Side-chain choices in a nanobody against a DUF2188 domain-containing protein

The target is a DUF2188 domain-containing protein from Actinomycetes: MHNNTPNSPAIPGWRLIVSDTGRYWAIRNRAFPRVALRAGVEPAVDADTFEEVQVAVAEQEDKARSAVAAAEKTEPVS

The starting nanobody, numbered sequentially along its chain, is: EVQLLESGGGEVQPGGSLRLSCAASGFTFSDSTMSWYRQAPGKQREWVSTIFTAGSTAYAESVKGRFTISRDNAKNTLYLQMSSLRAEDTAVYYCAKVKVVYRESGSRVSDADYWGQGTLVTVKP

The predicted pose of the binder on its target:
């Protein structure tokens, strides 16, 4: 079966889906940490082009990194 | 009073490397998403790469694997390391401070609020 995506591209850690209208969706394979979810990260993103969905994915990963870093600075509870 | 000053451009042979720098002032650099764009003569401006505040990056497919964006928040400087340069990389390269905006379709896109005057990269044919 022929793949309709131009480069058979991948976004590591995310599943890429191209809709009937040619929009790109990316869904994270593993759940974000709870602290990141509370900060509002989106585990599924969509855009009109592959490059735009890559940017959207990178934005979510960056927000998650910031949230995890902030939680570590507030001292863990044991 | 945002200021972005690119440097490091020049002439290079195919397969060569260059490192571009962008000195930033007039805003909190560490809190800003930064991008590189380029514009070849007679063509539309093209997005190259974005780096977010916690260090996540994205690249245009045409440069992925050859270009590396980085930042030094202590020096308020954005970098673009370019390797394996080709004739089609010839362009004026612009540093940009960007924010995410939404198109009517709902897509998120980066929109440059500010950019510098650019630095010319020429890759000889």
């Amino acid at each position: 079966m022929h793949n309709n995506t131009p480069n058979s591209p991948a976004i590591p850690g995310w599943r890429l889906i191209v809709s009937d209208t040619g929009r790109y969706w990316a869904i994270r394979n593993r759940a974000f940490p709870r602290v990141a979810l509370r900060a509002g990260v989106e585990p599924a993103v969509d855009a009109d082009t592959f490059e735009e969905v890559q940017v959207a994915v990178a934005e979510q990963e960056d927000k998650a990194r910031s949230a995890v870093a902030a939680a570590e600075k507030t001292e863990p509870v044991s | 009073e945002v200021q972005l000053l690119e440097s490091g451009g020049g002439e290079v042979q195919p397969g060569g490397s260059l490192r571009l720098s962008c000195a930033a002032s007039g805003f909190t650099f560490s809190d800003s998403t930064m991008s590189w764009y380029r514009q070849a003569p007679g063509k539309q401006r093209e997005w190259v790469s974005t780096i977010f505040t916690a260090g996540s990056t994205a690249y245009a497919e045409s440069v992925k694997g050859r270009f590396t964006i980085s930042r030094d928040n202590a020096k308020n400087t954005l970098y673009l390391q370019m390797s394996s340069l080709r004739a089609e990389d010839t362009a004026v390269y612009y540093c940009a401070k960007v924010k995410v905006v939404y198109r009517e379709s709902g897509s998120r896109v980066s929109d440059a609020d500010y950019w510098g005057q650019g630095t010319l990269v020429t890759v000889k044919p």

All structures here are computed models of the two proteins together, so every outcome is a prediction rather than a measurement.

The first candidate carries T53K and S105G and is predicted to destabilize the complex greatly. In the parent sequence, the binder's Thr53 in CDR2 hydrogen-bonds to target Asp62 through both backbone and side chain, while Ser105 in CDR3 only grazes target Arg23. The candidate cannot be placed reliably on the target. A long lysine may be unable to reproduce threonine's close-range bonding, though the glycine could also contribute.

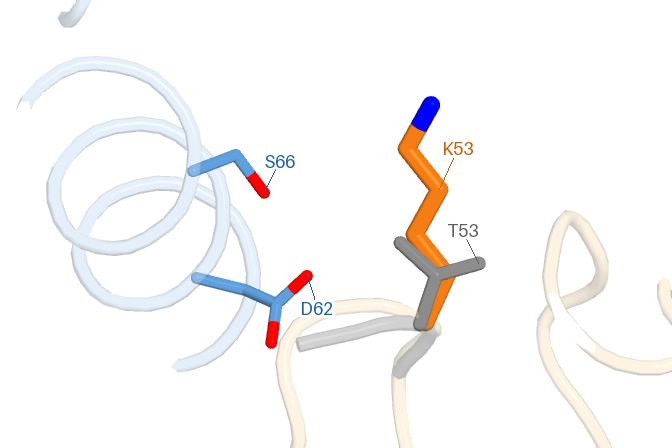
T53K overlaid on the parent pose, with the old side chain gray, the new one orange, and target Asp62 and Ser66 blue. In every panel, a dashed line is a polar contact in that particular model; the discussion ignores those that don't recur across predictions.

F52K with V109H is also predicted to be strongly destabilizing. The binder's Phe52 lies against Val55, Ala58, Glu59 and Asp62 on the target helix, and its Val109 rests on target Glu52. No dependable binding mode remains. Lysine complements the nearby acids in charge, but probably cannot cover the helix as a flat ring does.

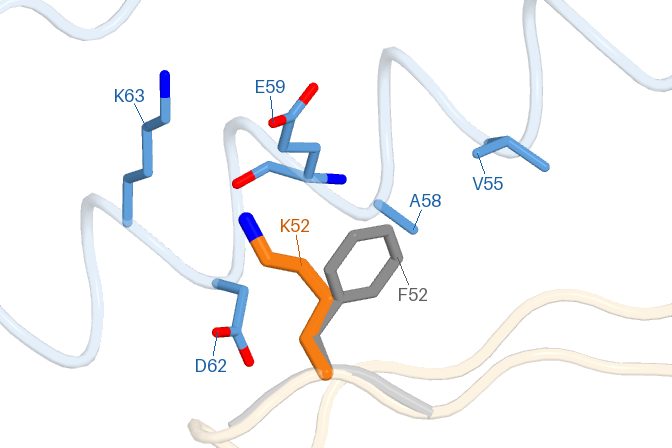
F52K superimposed on the parent pose beside target Val55, Ala58, Glu59 and Asp62.

Pairing R103H with R108Y in CDR3 is predicted to destabilize the complex severely. Arg103 forms salt bridges with target Asp48 and Glu52, and Arg108 with target Glu42. Neither replacement carries a dependable positive charge, which may be why the candidate finds no convincing position on this acidic surface.

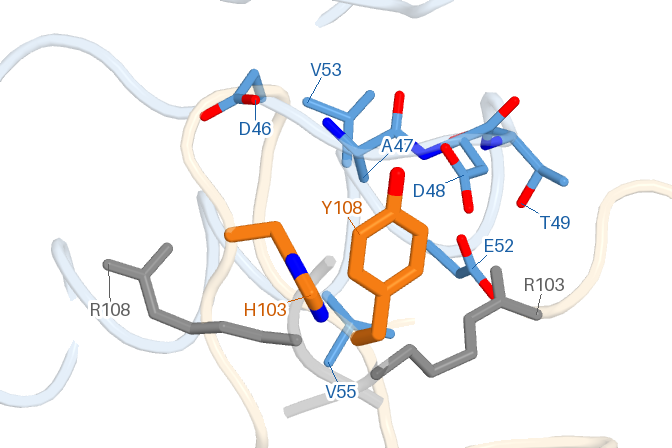
R103H and R108Y on the parent pose, near target Asp46, Asp48 and Glu52.

T33Y and Y102R together are predicted to stabilize the complex, and this candidate becomes the parent sequence. Neither original residue touches the target consistently. Now Tyr33 in CDR1 reaches target Glu59, lying against it and hydrogen-bonding to it, while Arg102 in CDR3 forms a salt bridge with target Glu42. Either could account for the gain. Elsewhere, binder Ala54 gains packing against target Arg65, and binder Ser107 loses its hydrogen bond to target Arg23.

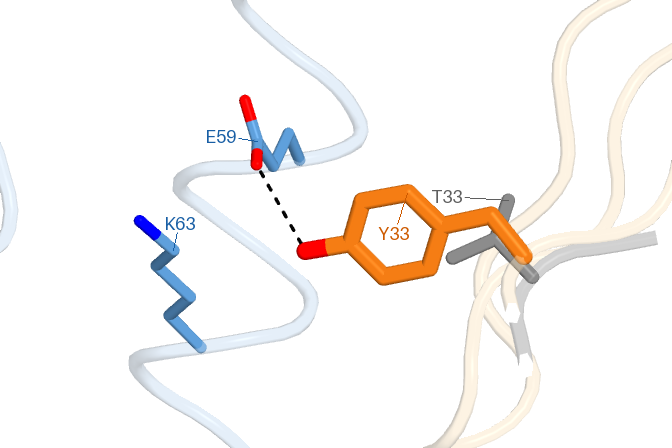
T33Y with target Glu59 and Lys63.

Adding F52W and S110M leaves predicted stability essentially unchanged, so neither is kept. Trp52 covers the same helix residues as phenylalanine, and Met110, like serine, only brushes target Val55. New contacts, including binder Ser56 against target Ala58, may be offset by binder Tyr33 losing its hold on target Glu59.

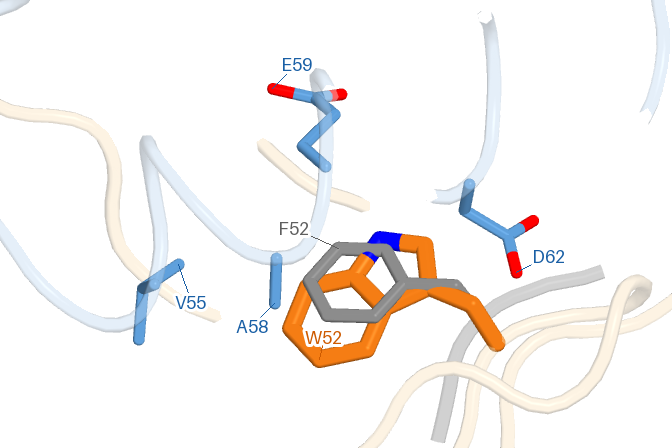
F52W against target Val55, Ala58, Glu59 and Asp62.

The CDR2 pair T53H and A54H is predicted to destabilize the complex sharply. Both parent residues hydrogen-bond to target Asp62 through their backbones, with Thr53 adding its hydroxyl and Ala54 touching target Arg65. The candidate has no trustworthy placement, perhaps because two bulky rings disturb a loop fitted closely around the aspartate.

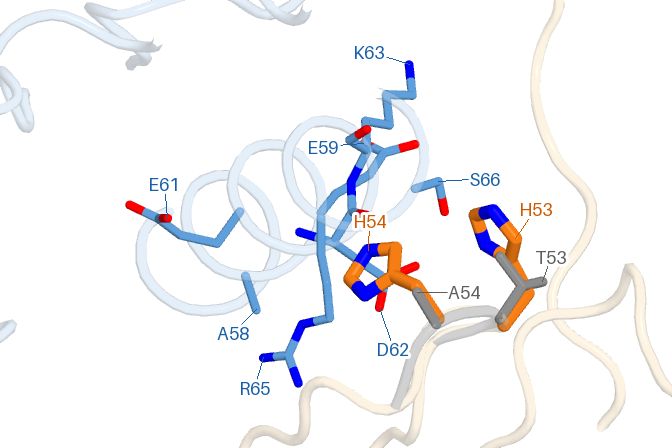
T53H and A54H overlaid on the parent pose around target Asp62, Arg65 and Ser66.

A large destabilization is predicted for Y33F with S107E, and the binding geometry becomes uncertain. Phenylalanine lacks the hydroxyl with which Tyr33 can bond to target Glu59. Ser107 sits against target Ala47 and bonds to the backbone of target Asp48, so glutamate there would bring negative charge into an acidic patch. Either mutation could be responsible.

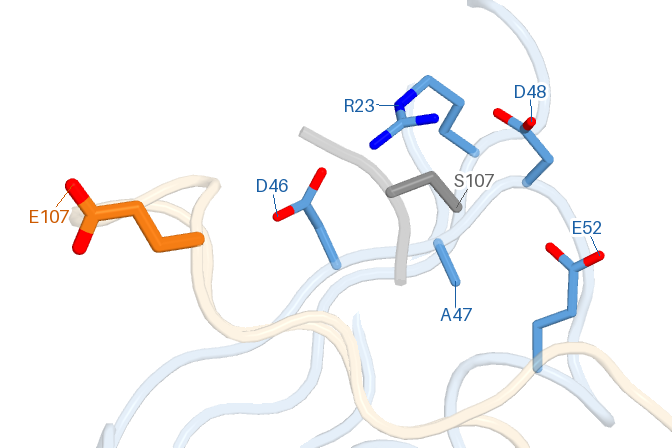
S107E on the parent pose, among target Arg23, Asp46, Ala47, Asp48 and Glu52.

V100P and S105T, both in CDR3, are predicted to destabilize the complex markedly. Val100 packs against target Glu59, which proline hardly reaches, and Thr105 loses serine's faint contacts with target Arg23 and Asp48. Binder Val101 takes over at Glu59, but Arg103 loses its salt bridge to target Glu52, and Ser107 releases target Ala47 and Asp48. Proline's constrained backbone may be reshaping the loop.

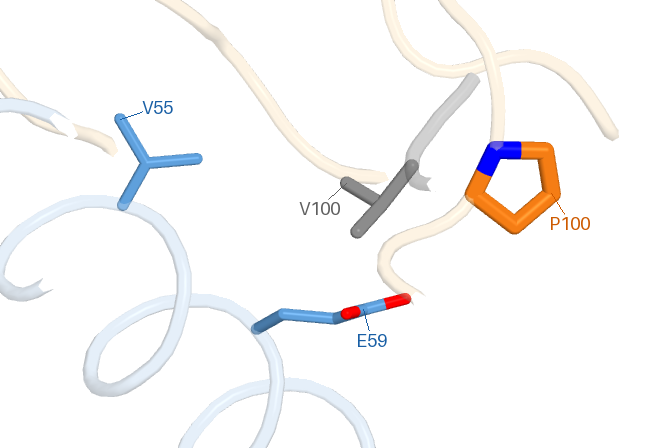
V100P beside target Val55 and Glu59.

F52W, now combined with S105I, is predicted to destabilize the complex greatly, leaving no reliable arrangement. Tryptophan preserves the helix packing when paired with S110M, so suspicion falls on isoleucine or on the combination. Ser105 only skims target Arg23 and Asp48, and these contacts do not explain so large a loss.

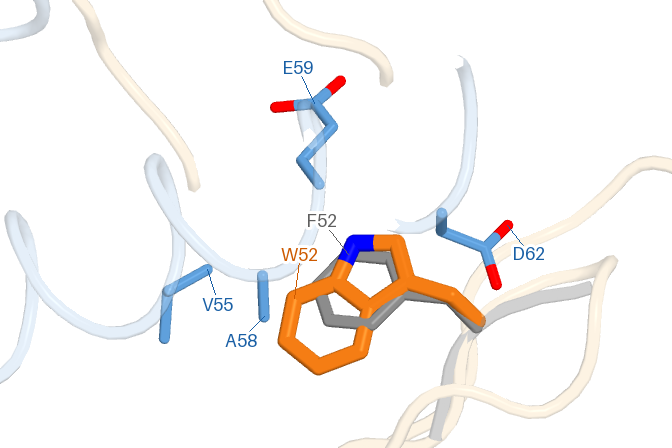
F52W facing target Val55, Ala58, Glu59 and Asp62.

The candidate with S56I and V100I is predicted to stabilize the complex, and both mutations join the parent sequence. Ser56 in CDR2 hydrogen-bonds to target Asp62 and Arg65. Isoleucine keeps the backbone bond to Asp62 and trades the side-chain bonds for packing across target Ala58, Glu61, Asp62 and Arg65. Even charged residues offer carbon surfaces, and covering them plausibly helps. Ile100 meets target Glu59 as valine does, though its extra carbon may also contribute. The binder's own Ala58 loses contact with target Val55.

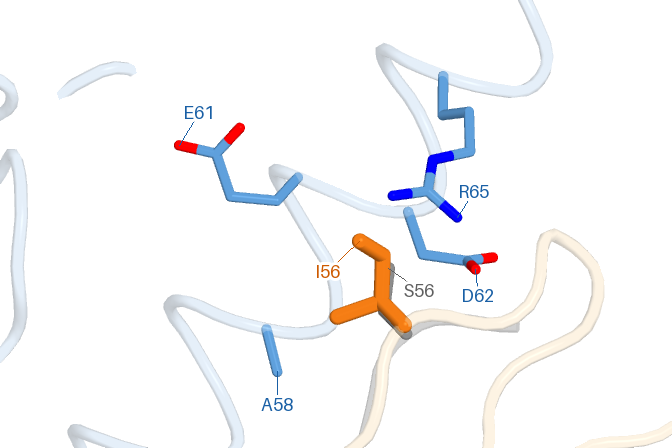
S56I with target Ala58, Glu61, Asp62 and Arg65.

F52R plus G106A is predicted to be heavily destabilizing, with no clear binding mode. Phe52 here covers target Ala58, Glu59 and Asp62, whereas Gly106 lightly touches target Arg23 and Asp46. Together with the lysine result, this suggests that position 52 needs a ring more than a positive charge, although neither mutation is tested alone.

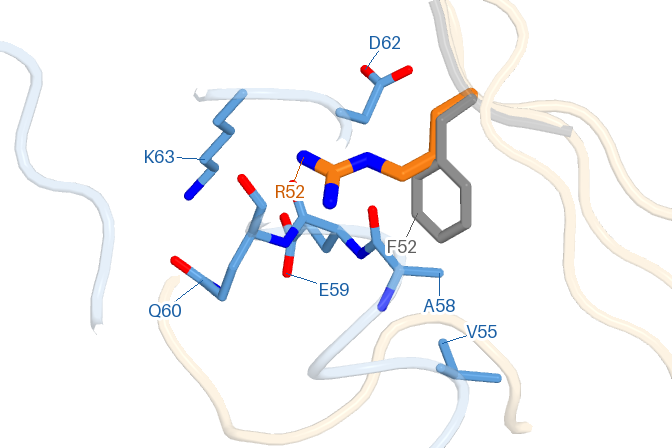
F52R superimposed on the parent pose near target Ala58, Glu59 and Asp62.

Combining I56E with R102Y is predicted to destabilize the complex severely, and the model cannot settle on a placement. Glutamate would replace a hydrophobic contact with a negative charge beside target Glu61 and Asp62. Binder Arg102 now only grazes target Asp46, but removing its charge may still matter near so acidic a surface.

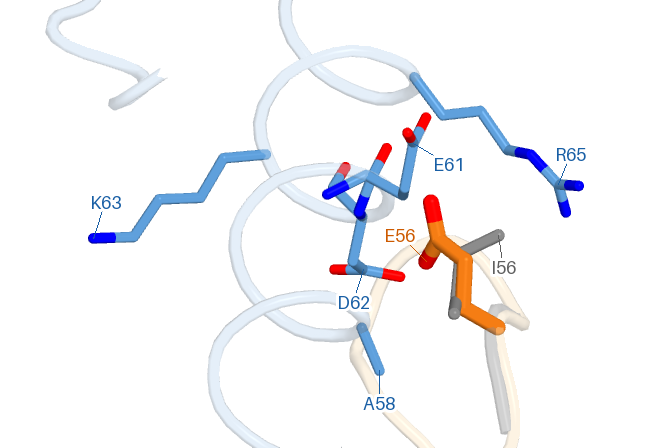
I56E on the parent pose beside target Ala58, Glu61, Asp62 and Arg65.

I100R with G106R is predicted to destabilize the complex, though less drastically. Arg106 goes well beyond glycine's light touch, forming salt bridges with target Glu42 and Asp46, bonding to the Asp46 backbone and packing against target Val45 and Ala56. However, the binder shifts: position 100 leaves target Glu59, Ser107 leaves target Asp48 and Glu52, and Arg108 loses its salt bridge to Glu42. The new contacts seem to come at the expense of established ones.

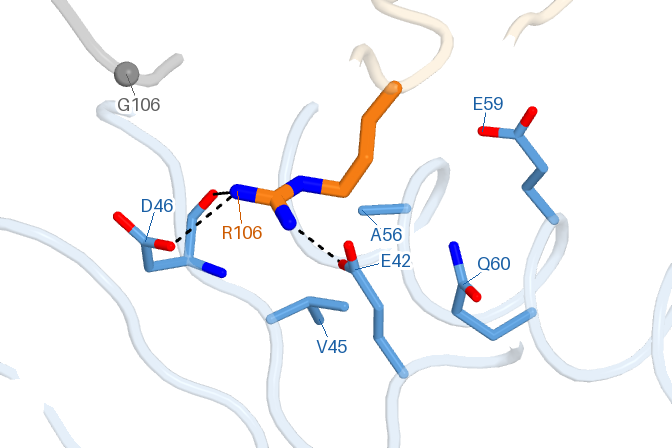
G106R with target Glu42, Val45, Asp46 and Ala56, the parent binder overlaid on the candidate's pose.

For A54K with R102Y, the prediction is a strong destabilization and no dependable pose. Ala54 bonds through its backbone to target Asp62 and Arg65 and rests against the latter. Lysine could crowd or repel that arginine, but its effect cannot be separated from the loss of binder Arg102.

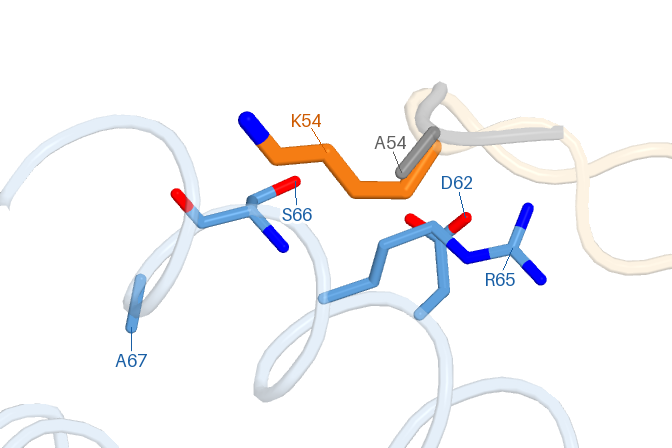
A54K overlaid on the parent pose near target Asp62, Arg65 and Ser66.

A54Q with R102Y is likewise predicted to destabilize the complex greatly, again without a credible placement. Glutamine is neutral, so repulsion from target Arg65 cannot explain both results. Extra bulk at binder position 54 could, as could the shared R102Y mutation.

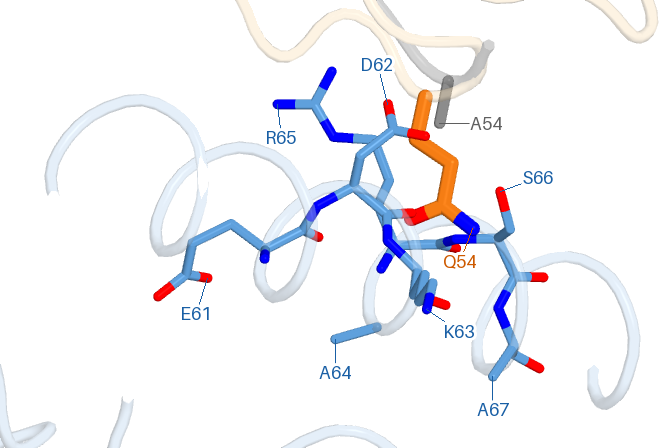
A54Q on the parent pose along target Glu61 through Ala67.

I100V with S110K is predicted to destabilize the complex sharply. Lys110 packs against target Val55, which serine scarcely reaches, but Val100 loses steady contact with target Glu59, and binder Ser107 disengages from target Asp48 and Glu52. Valine does reach Glu59 in an earlier parent sequence, so the loss may reflect a wider adjustment of CDR3.

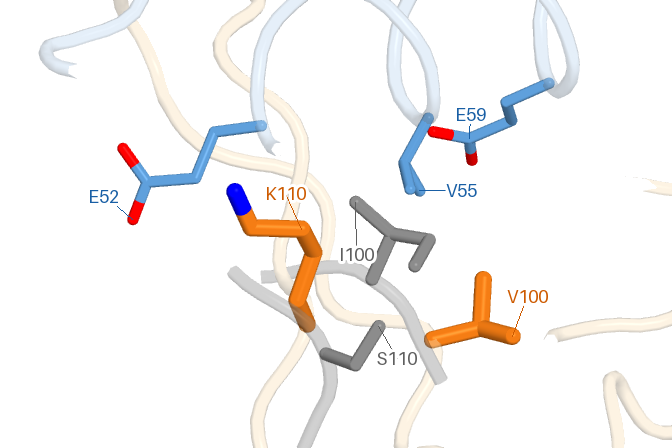
I100V and S110K with target Glu52, Val55 and Glu59.

The best design in the series carries T33Y, S56I, V100I and Y102R. Its interface is modeled with confidence, and its complex is predicted to be far more stable than that of the starting nanobody.

Its sequence is: EVQLLESGGGEVQPGGSLRLSCAASGFTFSDSYMSWYRQAPGKQREWVSTIFTAGITAYAESVKGRFTISRDNAKNTLYLQMSSLRAEDTAVYYCAKVKIVRRESGSRVSDADYWGQGTLVTVKP

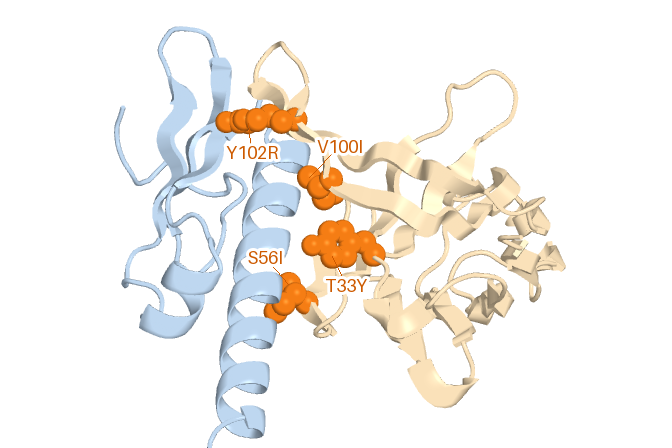
The whole final complex, with the target pale blue, the binder pale orange and the side chains that differ from the start as orange spheres.

The predictions favor a binder whose CDR2 fits closely around target Asp62, using backbone hydrogen bonds from positions 53 through 56. The favored side chains are an aromatic ring at 52, threonine at 53, small residues at 54 and 55, and hydrophobic isoleucine at 56. Binder Tyr33 and Ile100 meet target Glu59. In the framework, Trp47 covers target Glu51 and Val55, Glu61 rests on target Phe50, and Tyr59 and Lys64 bond to target Gln54.

In CDR3, the predictions favor Arg108 paired with target Glu42, a small polar Ser107 beside target Asp48 and Glu52, and Val109 against Glu52. Keeping Arg102 and Arg103 also looks prudent, although neither makes a prominent contact in the final model. The models disfavor positive charge at binder position 52, bulk at 53 and 54, acids at 56 and 107, and CDR3 mutations that add contacts while dislodging Ser107. Because every candidate changes two residues, these single-position preferences remain inferences.